# Shaping a nanobody against a FeoA-like domain

A glutamate projects from one strand of the target, with valine and leucine side chains nearby, and the starting nanobody hydrogen-bonds to it. The target is a ferrous iron transporter FeoA-like domain-containing protein from Chloroflexota.

Target sequence: MVLIDAECGQSVRIISYTGGHGVISKLRQLSLMPGDSVQIVKKAPLRGPVLIESQGRSVALGRGIAARVQVEVI

Starting nanobody: QVQLQESGGGLVQAGGSLRLSCAASGSIFIPLPIGWYRQAPGKQRELLASITYFGRTNYADSVKDRFTISRDNAKNTVYLQINSLKPEDTAVYYCNSIVLAYDYGRYDYWGQGTQVTVSS

Predicted structure:
Amino acid sequence: MVLIDAECGQSVRIISYTGGHGVISKLRQLSLMPGDSVQIVKKAPLRGPVLIESQGRSVALGRGIAARVQVEVI
Amino acid sequence: QVQLQESGGGLVQAGGSLRLSCAASGSIFIPLPIGWYRQAPGKQRELLASITYFGRTNYADSVKDRFTISRDNAKNTVYLQINSLKPEDTAVYYCNSIVLAYDYGRYDYWGQGTQVTVSS
Repeated sequence: MVLIDAECGQSVRIISYTGGHGVISKLRQLSLMPGDSVQIVKKAPLRGPVLIESQGRSVALGRGIAARVQVEVI
Repeated sequence: QVQLQESGGGLVQAGGSLRLSCAASGSIFIPLPIGWYRQAPGKQRELLASITYFGRTNYADSVKDRFTISRDNAKNTVYLQINSLKPEDTAVYYCNSIVLAYDYGRYDYWGQGTQVTVSS
């Protein structure tokens, strides 16, 4: 499944990304790497960003980027 | 936009306790991770404790036995219980939230601060 489709409160593990080097590089700068676990905090209304918690940090991703992150529910 | 408001400071005798509150508000609000900092006159601001949305906590070693951070997500409020206060705990106490954004780097949100004064 993709990260945008996970429900608020779910924990998921990152499997992979779809996208070019720029997307992958930015996700690595945010410490969002394959094997990492994240929790879905909230999806802002009106197609706003997705807020997740990863390794004690809060990260906001646009929904387009959240659709490029492959995850599995854990 | 997020707004943070601290409260609960004041004058207290050494050995006393206070409970500080950090209330978050804004047009779309989401419980946020909160860090508590303090800054005494002439000193650098120091991180004391932090709590994530899901309740994971961290403490500076200097305060971990005396300070307790907690949150009430229904009220969008984070508390810092500060016990066994000493005159060297006198400072302005701030709450802060940091969000890392994919497109824009990072956003820092700060409250105005609440004064804690510990008399000997």

All structures and effects here come from a prediction model, so real binding may differ. Numbering is sequential along each chain, not by an antibody scheme, and residues belong to the nanobody unless marked as the target's. Each variant is built on, and compared with, the best design so far, called the template.

## CDR1 and CDR2 on the strands

Problem: P33 rests on target S58, while Y53 packs on target V41 and hydrogen-bonds through its backbone to target E53. What do P33->G and Y53->P do?

Solution: The pair is predicted to be deleterious, and the model cannot place the variant confidently. Proline lacks a backbone NH and glycine adds flexibility, so either could unsettle the loops.

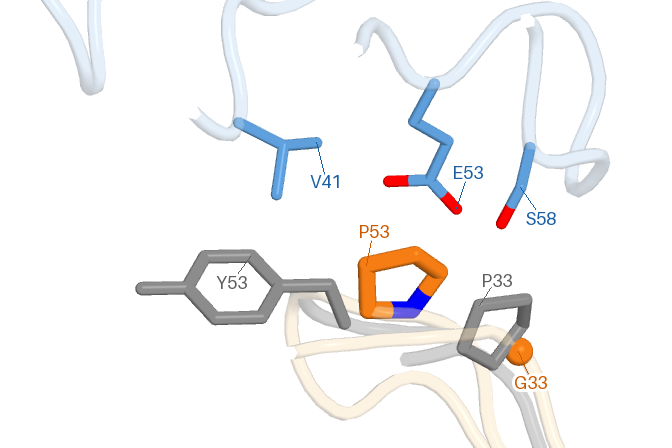
Y53->P and P33->G near target V41, E53 and S58, with old side chains gray, new ones orange and target residues blue. Only one of the repeated predictions is pictured each time, with dashes for its possible hydrogen bonds; only those that persist from model to model count as bonds in the text.

## CDR3 and its supporting loops

Problem: I98 has no stable contact, and V99 only grazes target L51, S58 and A60. How do I98->V and V99->L fare?

Solution: The calculation favors them, and this variant becomes the template. L99 packs against target S58, which V98 brushes. Leucine's longer reach may help, though the two effects are not separated.

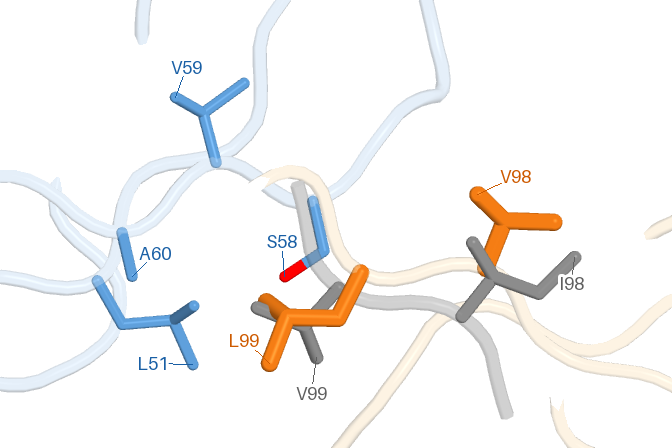
V99->L and I98->V beside target L51, S58, V59 and A60.

Problem: F54 lies on target G9, Q39, V41 and E53. Y102 packs among target K26, L27, L30, L61 and I65, with backbone hydrogen bonds to target K26 and A60. What follows from F54->L with Y102->F?

Solution: This variant is strongly disfavored and has no reliable pose. The lost ring at 54, the lost hydroxyl at 102, or both could be responsible.

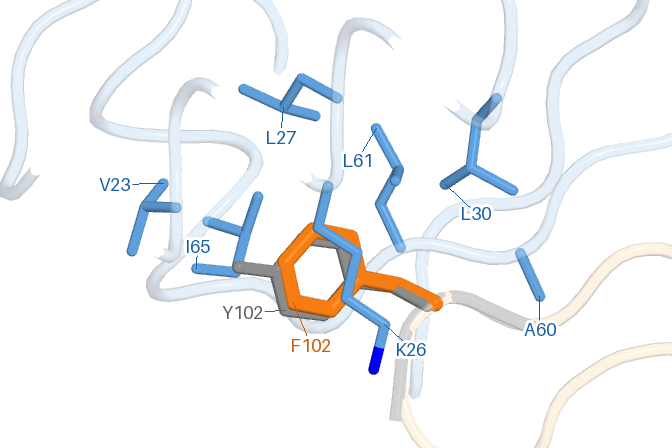
Y102->F among target K26, L27, L30, L61 and I65.

Problem: P33 sits on target S58, and A101 lightly touches target A60. What about P33->N with A101->L?

Solution: The predicted effect is deleterious. N33 hydrogen-bonds to target G56 and S58, but L101 gains no packing and Y53 loses its backbone bond to target E53. Removing the proline may let the neighboring loops shift.

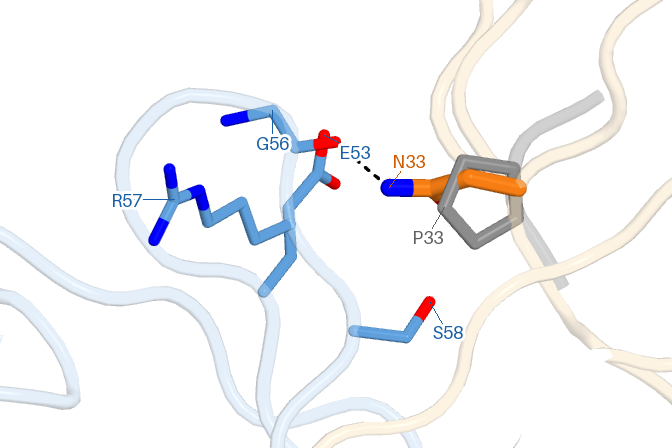
P33->N near target E53, G56, R57 and S58.

Problem: Given that A101 merely skims target A60, what does A101->D do alone?

Solution: It is predicted to be beneficial and joins the template. D101 packs on target A60, and P33 moves from target S58 to G56. No salt bridge appears, so the contacts explain the gain only partly.

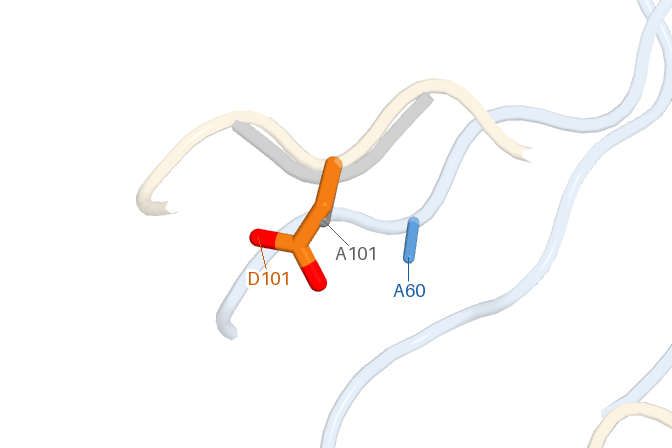
A101->D next to target A60.

Problem: F29 covers target P49, L51 and A60, and Y102 fills the pocket between the target's helices and strand. How does F29->I with Y102->N compare?

Solution: The calculation strongly disfavors it. I29 makes no lasting contact. N102 keeps the backbone bond to target A60 and adds a bond to target G62, but packs only on target L61. Losing nonpolar contact at both sites probably outweighs the new bond.

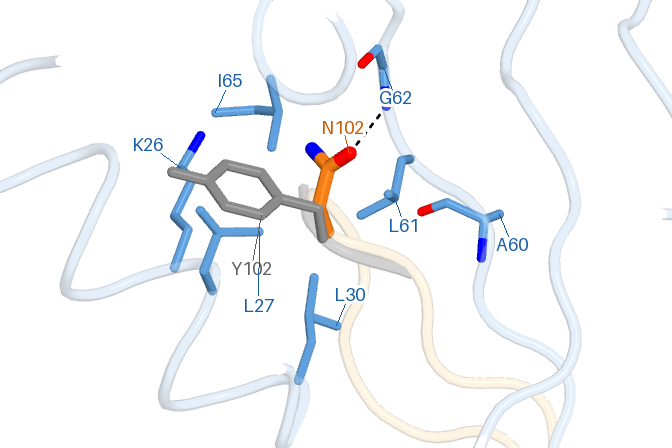
Y102->N with target K26, L30, A60, L61, G62 and I65.

## CDR2 and the interface rim

Problem: R56 forms a salt bridge with target E53, while R106 has no regular partner. What happens with R56->P and R106->Y?

Solution: Together they are predicted to be strongly deleterious, leaving the pose uncertain. Proline cannot make the salt bridge and may distort CDR2, but the substitution at 106 could also contribute.

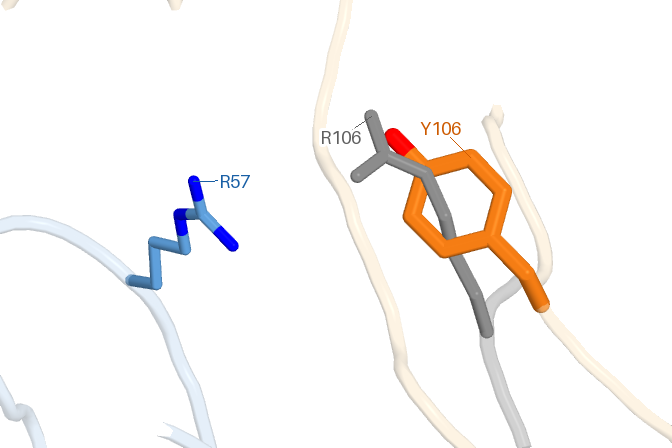
R106->Y near target R57, with the variant overlaid on the template's pose.

Problem: F54 now spans target G9, Q39, I40 and V41. What does F54->Y change?

Solution: It is predicted to be neutral, so the template stands. Y54 keeps most of the packing and hydrogen-bonds to the backbone of target G9, while T52 loses target E53. These shifts may cancel.

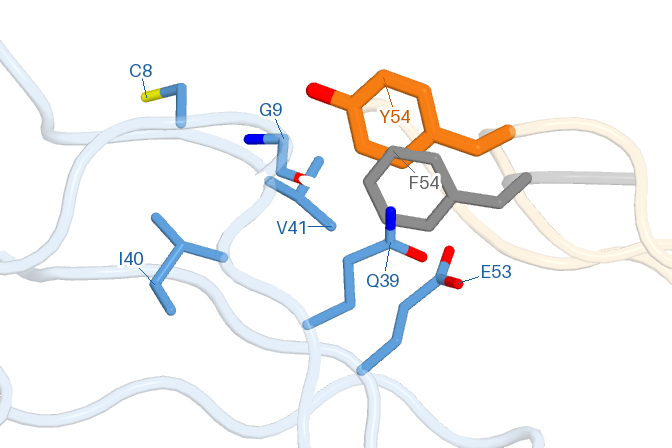
F54->Y against target G9, Q39, I40 and V41.

Problem: I30 has no consistent contact in this template, and D103 just reaches target K26. What is the effect of I30->D with D103->Y?

Solution: The pair is disfavored. D30 makes a backbone hydrogen bond to target K42, and Y103 only brushes target K26 and I65. Removing a negative charge near that helix's lysine might cost something, but the contacts give no clear explanation.

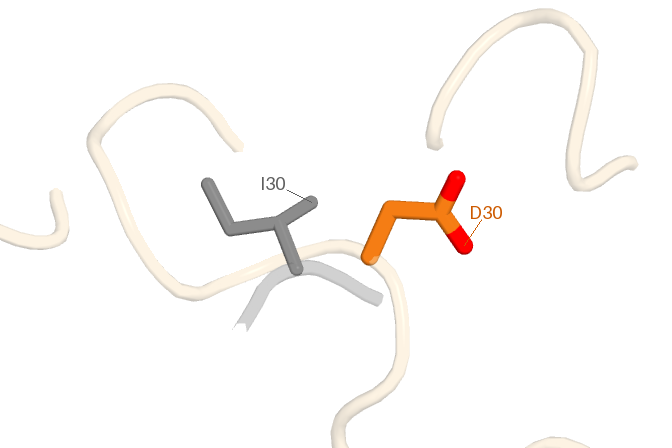
I30->D, with no target residue close enough to draw.

## The aromatics of CDR1 and CDR2

Problem: F29 lies over target P49, L51 and A60, and F54 over target G9 and Q39 to V41. How do F29->D and F54->L fare?

Solution: A strongly deleterious effect is predicted. D29 trades the packing for a backbone bond to target K42, and L54 touches only target Q39. Both nonpolar patches lose cover, which is the likely cost.

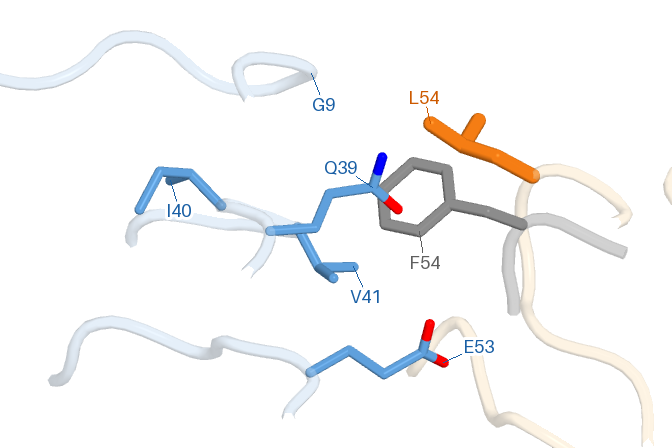
F54->L near target G9, Q39, I40 and V41.

Problem: Y53 and its neighbor F54 both pack on target V41. What does Y53->F do alongside F54->L?

Solution: The calculation disfavors this variant. F53 preserves the tyrosine's contacts, whereas L54 again reaches only target Q39, so suspicion falls on position 54.

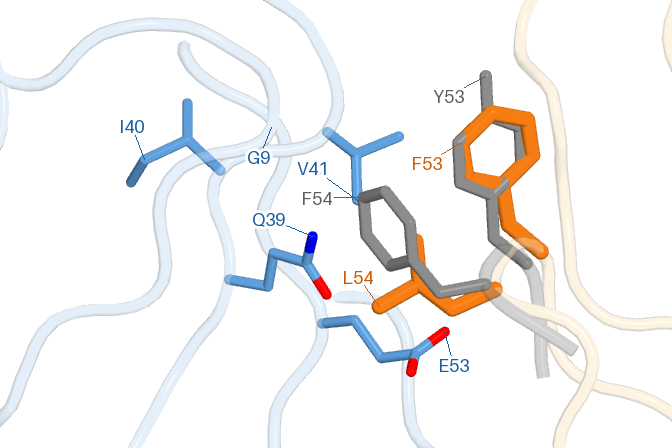
F54->L and Y53->F beside target Q39, V41 and E53.

Problem: What does F54->L do by itself on the patch of target G9, Q39, I40 and V41?

Solution: It is predicted to be deleterious. L54 contacts target Q39, V41 and E53 but misses target G9 and I40. Since tyrosine is tolerated, this surface seems to prefer a broad, flat ring.

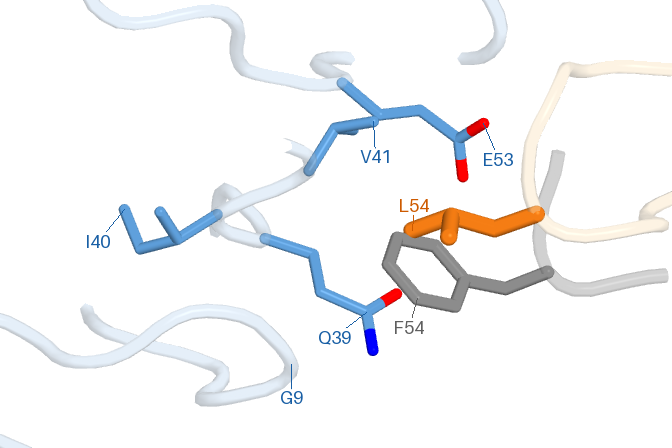
F54->L with target G9, Q39, I40, V41 and E53.

Problem: F29 packs on target P49, L51 and A60. How does F29->Y compare?

Solution: The prediction is neutral, and phenylalanine stays. Y29 keeps target P49 and L51 but not A60, and the hydroxyl finds no partner. Keeping the ring apparently suffices.

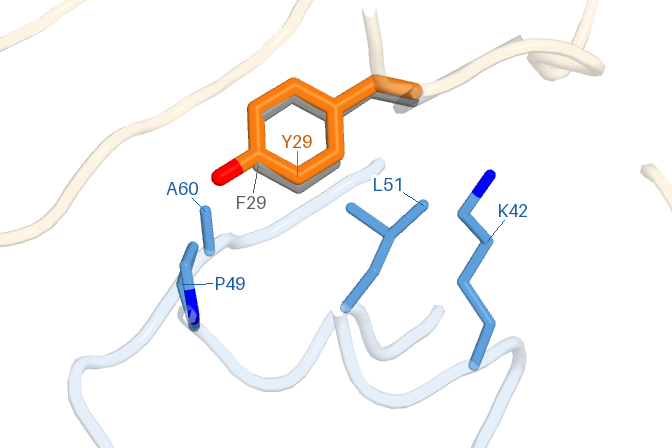
F29->Y near target K42, P49, L51 and A60.

Problem: F54 covers the patch around target Q39, and R106 makes no steady contact. What comes of F54->S with R106->G?

Solution: They are strongly disfavored, with no dependable pose. Serine is probably too small to replace the ring, although both substitutions tried at 106 appear in poor variants, so that arginine may matter too.

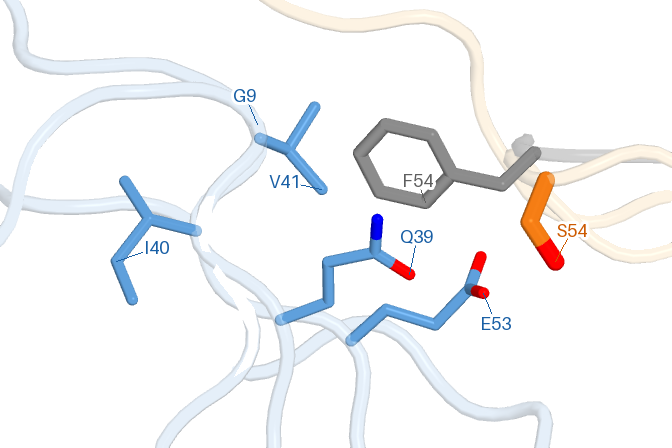
F54->S near target G9, Q39 and V41, with the variant overlaid on the template's pose.

## CDR1 near the target's K42

Problem: I28 packs on target A44 and makes a backbone bond to target K42, while P31 holds no contact. What do I28->H and P31->D do?

Solution: The pair is predicted to be beneficial and enters the template. H28 has no stable partner, but D31 forms a salt bridge with target K42. F29 also gains target A44 and L32 gains target L51, although T52 loses its hydrogen bond to target E53. Charge pairing and repacking plausibly help, but neither substitution is tested alone.

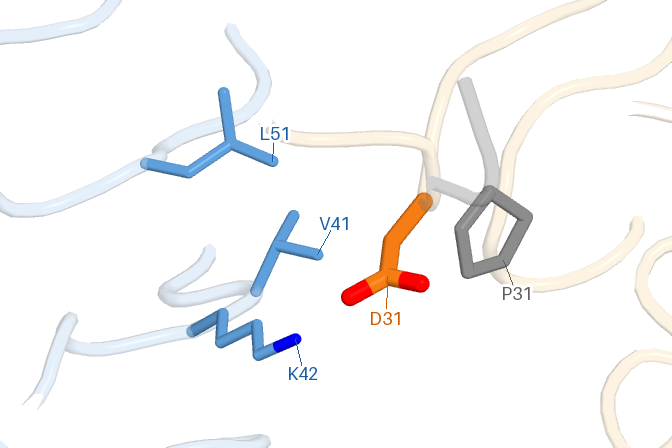
P31->D near target V41, K42 and L51.

## CDR3 in the helical pocket

Problem: Y102 contacts target K26, L27, L30, A60, L61 and I65. What does Y102->L do?

Solution: The calculation strongly disfavors it. L102 retains much of the packing and the backbone bond to target A60, but loses target L27 and the hydrogen bond to target K26. The pocket seems to need tyrosine's length and perhaps its hydroxyl, consistent with the poor variants carrying phenylalanine or asparagine here.

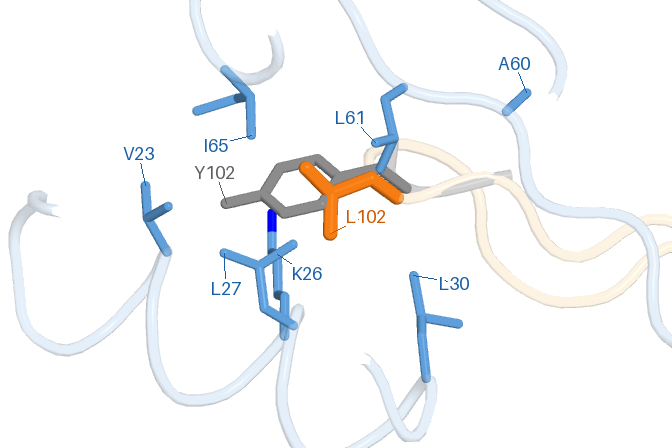
Y102->L among target K26, L27, L30, L61 and I65.

## What this target wants

The best design carries I28->H, P31->D, I98->V, V99->L and A101->D. The calculation strongly favors it over the start and models its interface confidently.

Final nanobody: QVQLQESGGGLVQAGGSLRLSCAASGSHFIDLPIGWYRQAPGKQRELLASITYFGRTNYADSVKDRFTISRDNAKNTVYLQINSLKPEDTAVYYCNSVLLDYDYGRYDYWGQGTQVTVSS

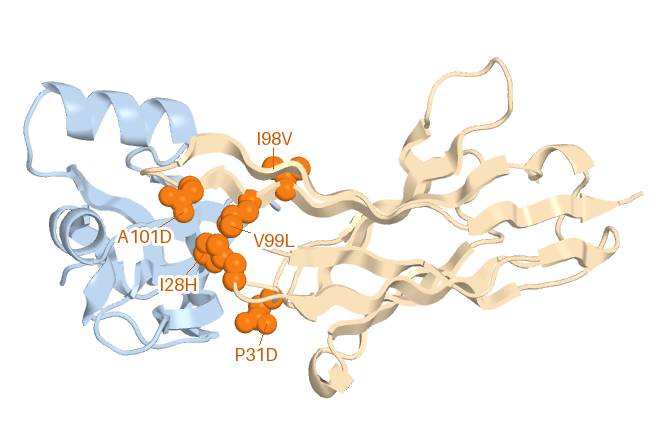
The final complex, with the target pale blue, the nanobody pale orange and side chains that differ from the start as orange spheres.

The predictions favor a CDR3 that pairs backbone to backbone with target S58 and A60, with L100 against target L30 and V59 and a tyrosine at 102 in the helical pocket. Aspartate is favored at 101, as is leucine at 99 together with valine at 98.

On the strands, they favor phenylalanine or tyrosine at 29, over target P49 and L51, and at 54, over target G9, Q39 and V41. Y53 supplies a backbone bond to target E53, and an aspartate at 31, tested with H28, complements target K42.

They disfavor smaller, nonaromatic side chains at 54 and 102, and probably at 29. Replacing P33, changing R106 and putting proline into CDR2 also call for caution, though these appear only in pairs. In these models, an extra hydrogen bond does not make up for lost aromatic packing.